# Mutating an antibody Fv against an adenine-specific DNA methyltransferase

Our target is a site-specific DNA-methyltransferase (adenine-specific) from unclassified Caudoviricetes.

Here is the target sequence: MVTAQGELRFLGGIMDKLWKIADAMKRAAERDSHAGLYAEREDLASEISRYESWEDEGQRYGEPKPERPTLKSVNDALKFHGYKWNARSGEVVKA

And here is our starting Fv, numbered sequentially along each chain: VH: QVQLLQSGAELVRPGASVTLSCKASGYNFTKSSVHWVKQTPVRGLDWIGAFYLGIDSPASNQKVKGRAILTADKSSSTAYMELRSLTSEDSAVYYCTRFIYDPEEDVWGTGTTVTVSS VL: DVLMTQTPLSLPVSLGGQASISCRSSQSVVDSDGTNELEWYLQKPGQSPKLLIYKGSNRLSGVPDRFSGSGSGTDFTLKISRVETEDLGVYYCFQALHEPFTFGGGTKLEIK

Computed backbone of the complex, before any changes:
Amino acid sequence: MVTAQGELRFLGGIMDKLWKIADAMKRAAERDSHAGLYAEREDLASEISRYESWEDEGQRYGEPKPERPTLKSVNDALKFHGYKWNARSGEVVKA
Amino acid sequence: QVQLLQSGAELVRPGASVTLSCKASGYNFTKSSVHWVKQTPVRGLDWIGAFYLGIDSPASNQKVKGRAILTADKSSSTAYMELRSLTSEDSAVYYCTRFIYDPEEDVWGTGTTVTVSS
Amino acid sequence: DVLMTQTPLSLPVSLGGQASISCRSSQSVVDSDGTNELEWYLQKPGQSPKLLIYKGSNRLSGVPDRFSGSGSGTDFTLKISRVETEDLGVYYCFQALHEPFTFGGGTKLEIK
């Protein structure tokens, strides 16, 4: 199978959902030219990546567990900027 | 007009693999998701998973029950579902769909029948 | 996984009669903004499913007002008044809040 993007990924827990939301936030921020939402998306992606790196490597070196974003914290940040996540469509839309 | 055109019927043997395609036209494929739904007479409709288009996220393909692989090709506006290690329970009609925030704009494909027989 | 229990499985009705279909979810399908992410579909033989009702009670454009969705949280009802032959088929409820998204088992609407 040859694709422009795409990789095997298991139906997952919260981390898969958080990545989907981060991707949707970027699309919405670009669509609406919304710098605040873009910054929020960059923060979320960084937090997810830091947590995933800790799981993969940081535990082995005894590093403290980083805080993981929650769906509540993401929904609150979206609401602050006047947005919401819609699971059905996989989109971030103006509230 | 917005369409999801699905590949033709498949007759396959147990243990084989099949790849179903879903070609989108009439909308911006790269800013949406494609969902897959299985239908059998006994179990009715069963949501398999979705492939979300995006350029900055890790590749986000959902795997249903360990044997389905969801992918997409942006250049051809085509979504794919590969089913591996087929059994008779995989005999079904498979739909691709576009779900967006405004459900008035949803689109369903015409369905692909997969028959797994020895 | 959210289980969607749909009753009855088969629903015979007279033309011009009324039908009522129940859908119960094992978890709340209320989103963070208070909306119900619950949908009703009709599938006629040989066709793809068609959305009738979204967010529990909103009719899609072109759906007759004799179709009515109600309920909230975990308990939802689809009512069809003045049933016509074009209404026959299998009805499914669907929750689109919790992945994996799930359908009810279906209700076959048929003429007595």

The structures are computed rather than measured, so take every effect on binding as a prediction.

## Heavy-chain D to R at position 106, light-chain F to Y at position 101

We begin with heavy-chain D to R at position 106 and light-chain F to Y at position 101. Honestly, in the prediction this variant looks like a big step backward.

In the starting design, our baseline, heavy-chain D106 forms a salt bridge with target R88, while light-chain F101 rests against target A87 and R88. The variant cannot be placed reliably, so we have no new contacts to read. An arginine facing another arginine is a plausible culprit, but the tyrosine could contribute too. We keep neither.

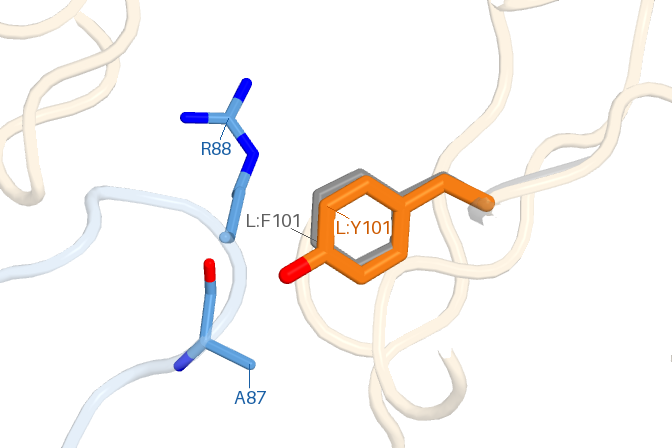
Light-chain F to Y at position 101, overlaid on the earlier pose, with the old side chain gray, the new one orange, and target A87 and R88 blue. The close-ups each come from a single predicted structure, whose polar contacts are dashed; only those that persist from model to model count as bonds in the text.

## Heavy-chain K to E at position 31

Heavy-chain K to E at position 31, in CDR-H1, strengthens predicted binding to the target.

The lysine grazes target R27 and E91. The glutamate only grazes E91, and the pose shifts. Removing a positive charge near target R27 may help, though such faint contacts explain little. This becomes the baseline.

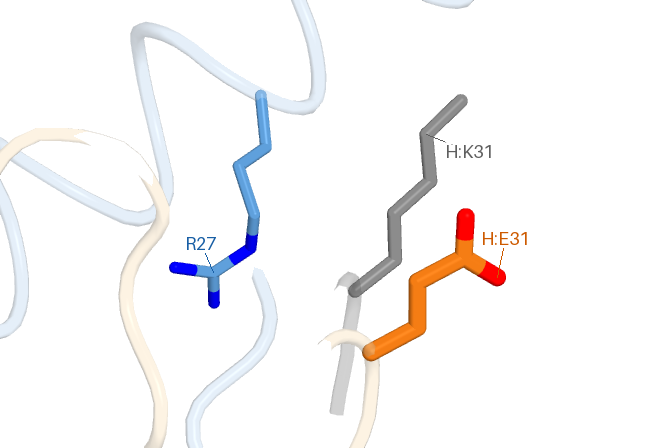
Heavy-chain K to E at position 31, with target R27.

## Heavy-chain Y to H at position 52, F to E at 99, I to Y at 100

Here is the call for heavy-chain Y to H at position 52, F to E at 99 and I to Y at 100: predicted binding is sharply down.

In the baseline, heavy-chain Y52 lies against target K20, S89 and G90 and hydrogen-bonds to the backbone of A87. Heavy-chain F99 and I100 both engage target R88.

The variant sits differently altogether. Its histidine meets target R9, its glutamate meets target V2, T3 and F10, and its new tyrosine brushes the target's N-terminus. Together, the mutations apparently undo the original site. The baseline stays.

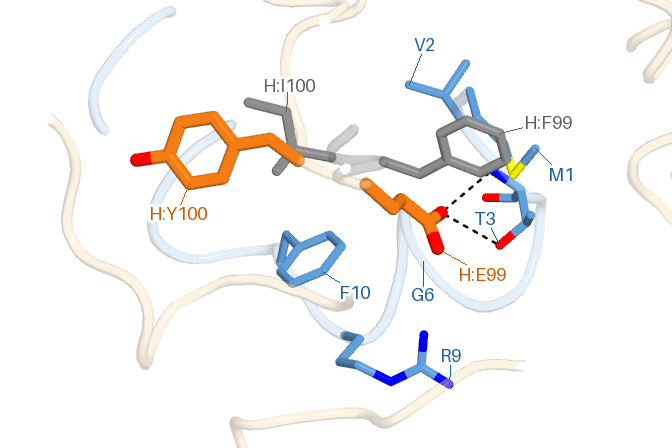
Heavy-chain F to E at position 99 and I to Y at 100, with the old binder overlaid on the new pose near target M1, V2, T3, G6, R9 and F10.

## Light-chain D to T at position 33

Now take light-chain D to T at position 33, in CDR-L1. Honestly, the modelled mutant looks like an improvement.

We trade a salt bridge to target K84 for a hydrogen bond, and keep the packing. As the pose shifts, light-chain T35 also bonds to that lysine, light-chain S32 reaches target N75 and K79, and light-chain K55 no longer sits close to the like charge of target K84. The gain may come from the whole loop settling better. We carry it forward.

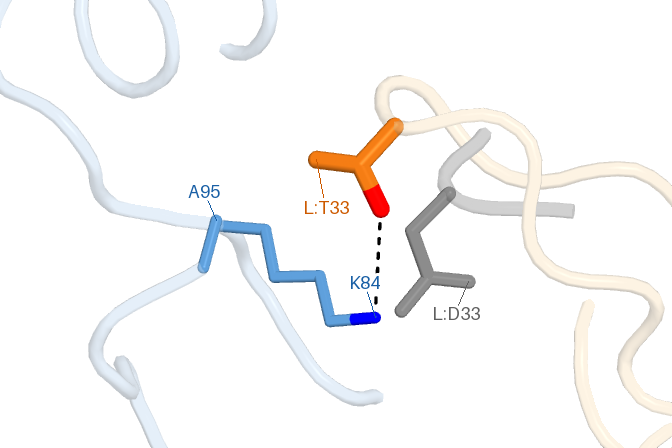
Light-chain D to T at position 33, with target K84 and A95.

## Heavy-chain P to T at position 58 and F to L at 99, light-chain T to D at 35

Combining heavy-chain P to T at position 58 and F to L at 99 with light-chain T to D at 35 strengthens computed binding.

The heavy-chain positions keep their jobs: T58 makes the same backbone hydrogen bond to target K20, and L99 still leans on target R88. Light-chain D35 turns a hydrogen bond with target K84 into a salt bridge, although light-chain K55 comes close to that lysine again. The new charge pair is an attractive explanation, but we cannot separate the mutations. All three enter the baseline.

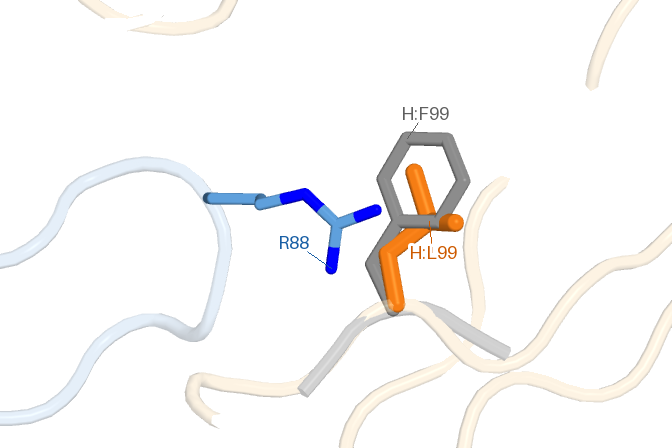
Heavy-chain F to L at position 99, with target R88.

## Heavy-chain G to R at position 54, light-chain E to Y at position 37

Here is the call for heavy-chain G to R at position 54 with light-chain E to Y at 37: expected binding is a long way down.

The glycine hardly reaches target R27. The arginine bonds to it through its backbone and touches target E91, but also approaches the positive target R31. The light-chain glutamate skims target N86 and R88, whereas the tyrosine hydrogen-bonds to target K84.

Notice that added contacts need not mean a better design. Charge repulsion could be responsible, or the loss of an acid near target R88. We leave this variant behind.

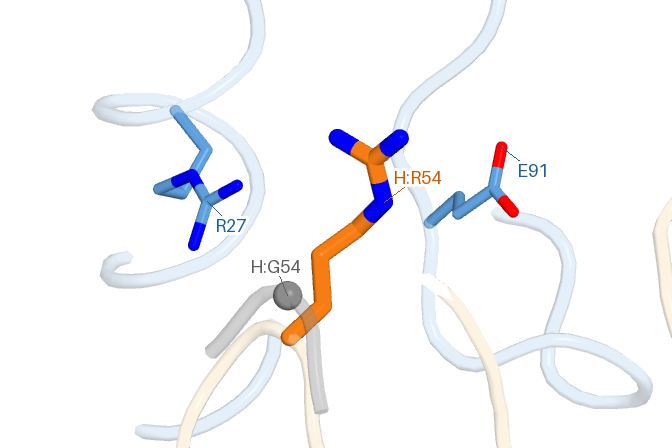
Heavy-chain G to R at position 54, with target R27 and E91.

## Light-chain T to S at position 33

What about light-chain T to S at position 33? Honestly, the prediction looks like a wash.

Serine keeps the hydrogen bond and packing with target K84 but loses touch with target A95. That suggests the hydroxyl matters more than threonine's methyl group. We stay with threonine.

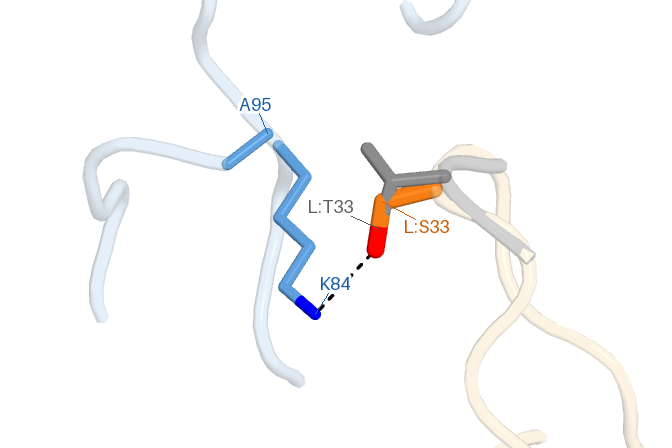
Light-chain T to S at position 33, with target K84 and A95.

## Heavy-chain P to Q at position 103

Heavy-chain P to Q at position 103, in CDR-H3, weakens predicted binding to the target.

Proline sits against target R88, while glutamine finds no lasting partner. Its neighbours suffer too: heavy-chain I100 loses its backbone bond to target R88, and heavy-chain Y101 stops packing against target K84. Proline's rigidity may be holding this loop in shape, and it stays.

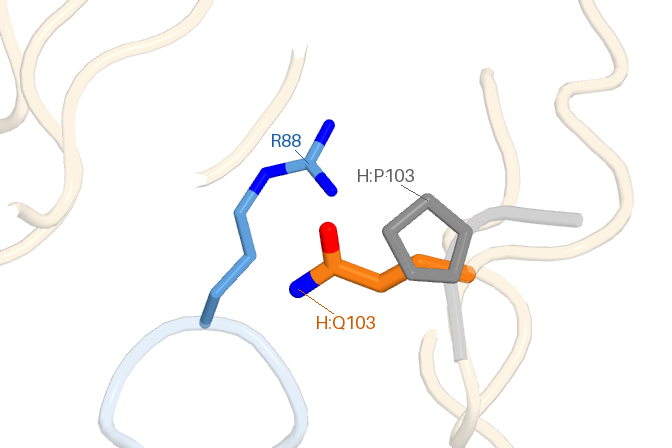
Heavy-chain P to Q at position 103, with target R88.

## Heavy-chain A to S at position 59 and I to L at 100

Here is the call for heavy-chain A to S at position 59 and I to L at 100: computed binding is flat.

Serine, like alanine, only brushes target K20. Leucine preserves the hydrogen bond to target R88, which makes sense because that bond uses the binder's backbone. Neither mutation is kept.

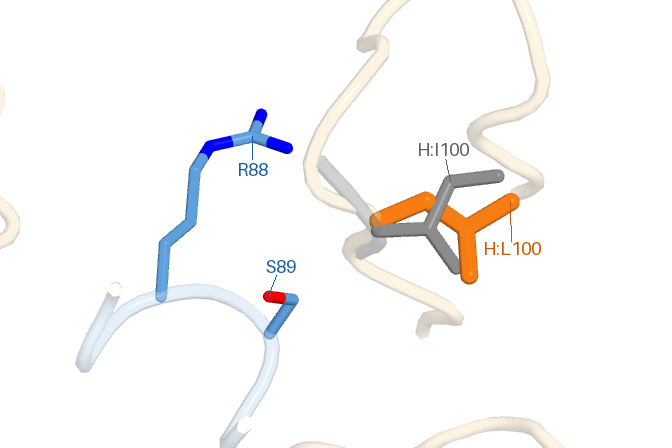
Heavy-chain I to L at position 100, with target R88 and S89.

## Heavy-chain T to G at position 58, light-chain K to R at position 55

Next comes heavy-chain T to G at position 58 with light-chain K to R at 55. Honestly, as modelled, this one looks like a wash.

Glycine retains the backbone bond to target K20, so the side chain there seems dispensable. The light-chain arginine grazes target N86 and avoids the old lysine's closeness to target K84, and light-chain E99 gains a salt bridge to target K20. The contacts don't explain why no benefit follows. The baseline holds.

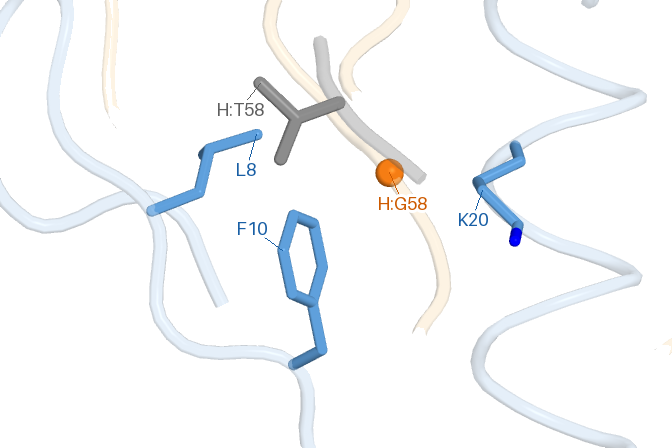
Heavy-chain T to G at position 58, with target L8, F10 and K20.

## Light-chain H to Q at position 98

Light-chain H to Q at position 98, in CDR-L3, leaves predicted binding essentially unchanged.

Histidine has no consistent contact, and glutamine only just reaches target K17 and A87. Light-chain E99 gains a salt bridge to target K20 while some packing around target R88 disappears, perhaps an even trade. We keep histidine.

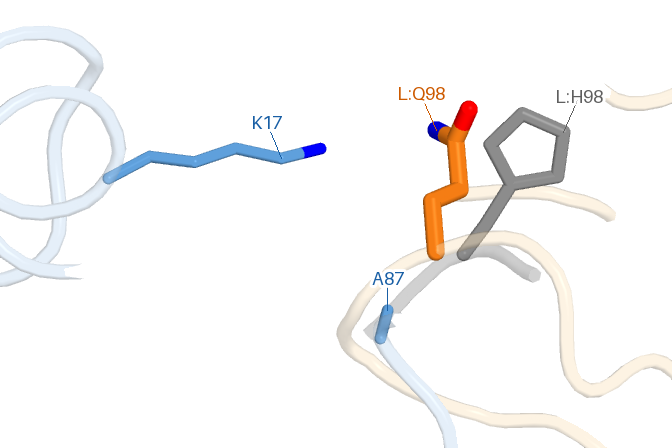
Light-chain H to Q at position 98, with target K17 and A87.

## Heavy-chain G to R at position 54 and I to E at 100

Here is the call for heavy-chain G to R at position 54 and I to E at 100: predicted binding is up.

Where glycine offers almost nothing, arginine forms a salt bridge with target E91 and hydrogen bonds with target R27 and S89. The glutamate keeps the backbone bond to target R88, despite lying near the negative target E91. Meanwhile, heavy-chain E31 pairs with the charge of target R27, and heavy-chain S33 engages target R88 and S89.

Remember that this same arginine fares badly alongside light-chain Y37. That casts suspicion on the tyrosine or on the combination, though neither variant isolates the arginine. Both new mutations join the baseline.

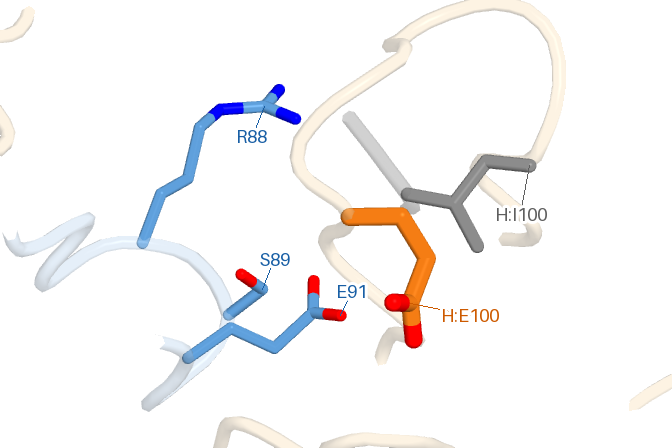
Heavy-chain I to E at position 100, with target R88, S89 and E91.

## Heavy-chain E to R at position 100

Now consider heavy-chain E to R at position 100. Honestly, the computed result looks like a step backward.

Arginine keeps the backbone bond to target R88 and replaces the like-charge contact with target E91 with a salt bridge. But heavy-chain E31 loses its bridge to target R27, and heavy-chain S33 lets go of target R88 and S89. Perhaps the new arginine competes with heavy-chain R54 for the same acid and unsettles CDR-H1. Glutamate stays.

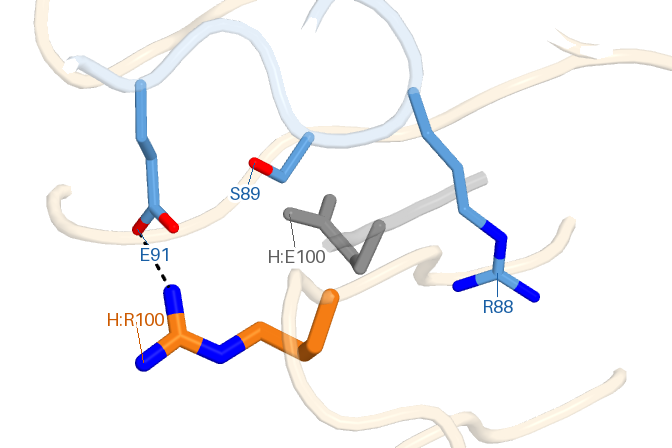
Heavy-chain E to R at position 100, with target R88, S89 and E91.

## Heavy-chain S to D at position 57, A to M at 59, L to Y at 99

Together, heavy-chain S to D at position 57, A to M at 59 and L to Y at 99 greatly weaken modelled binding.

Aspartate turns serine's packing against target K20 into a salt bridge, methionine grazes target A87 instead of K20, and tyrosine extends from target R88 to S89. Yet the pose shifts, costing heavy-chain E31 its salt bridge and heavy-chain S33 its hold. Added bulk may be pushing the binder out of register. We keep none of these.

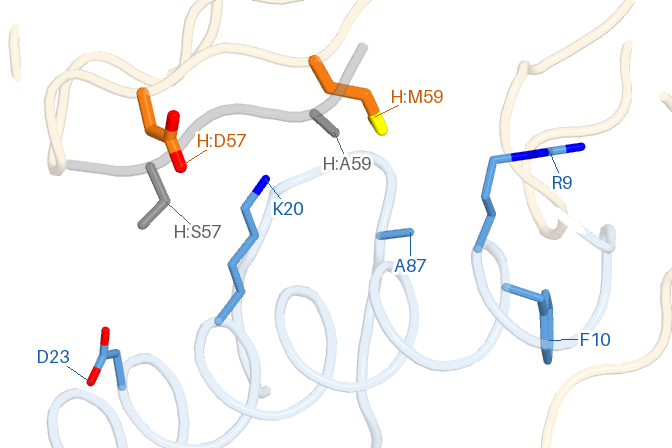
Heavy-chain S to D at position 57 and A to M at 59, with target R9, F10, K20, D23 and A87.

## Heavy-chain L to K at position 99, light-chain F to H at position 101

Here is the call for heavy-chain L to K at position 99 with light-chain F to H at 101: predicted binding is steeply down.

In the baseline, the leucine presses against target R88 and the phenylalanine against target A87. The variant yields no trustworthy complex. We can suspect the positive charge beside target R88, or the loss of nonpolar packing. Both mutations are dropped.

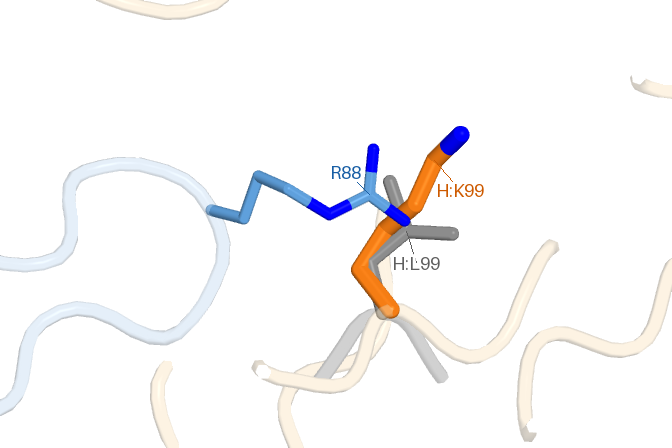
Heavy-chain L to K at position 99, with target R88.

## The mutations taken together

Our best design carries heavy-chain E31, R54, T58, L99 and E100, plus light-chain T33 and D35. It is predicted to bind far better than the start, with a confidently modelled interface.

Here is its sequence: VH: QVQLLQSGAELVRPGASVTLSCKASGYNFTESSVHWVKQTPVRGLDWIGAFYLRIDSTASNQKVKGRAILTADKSSSTAYMELRSLTSEDSAVYYCTRLEYDPEEDVWGTGTTVTVSS VL: DVLMTQTPLSLPVSLGGQASISCRSSQSVVDSTGDNELEWYLQKPGQSPKLLIYKGSNRLSGVPDRFSGSGSGTDFTLKISRVETEDLGVYYCFQALHEPFTFGGGTKLEIK

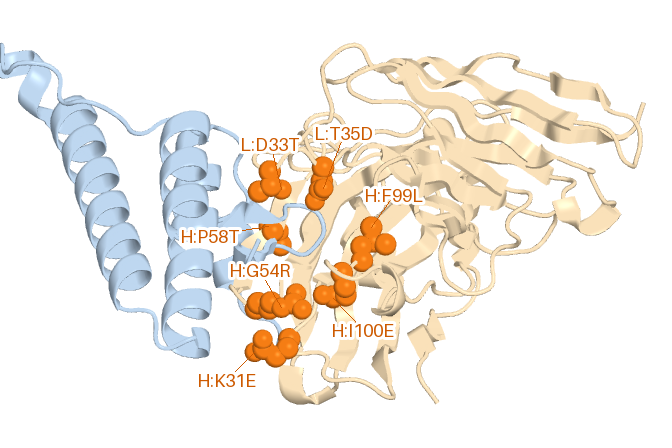
The whole final complex, with the target pale blue, the binder pale orange, and side chains that differ from the start as orange spheres.

So what does this target want? The predictions favor surrounding target R88 with acids, heavy-chain D106 and light-chain E39, and giving its loop nonpolar support from heavy-chain L99 and light-chain A96 and F101. At target K84, they favor the acids at light-chain 31 and 35, a small hydroxyl side chain at light-chain 33, and the ring of heavy-chain Y101.

Elsewhere, the favored design pairs heavy-chain E31 with target R27, heavy-chain R54 with target E91, and light-chain E99 with target K20, while aromatic heavy-chain Y52 spans target K20 and S89. Heavy-chain 58 and 100 bond through their backbones and tolerate some substitutions.

The predictions argue against arginine at heavy-chain 100 in this design, and against glutamine in place of heavy-chain P103. With less certainty, since those mutations come in combinations, they disfavor a positive charge at heavy-chain 106, charged residues or tyrosine at heavy-chain 99, tyrosine at light-chain 37, and more polar rings at light-chain 101. And they favor judging any new salt bridge by what happens to the contacts around it.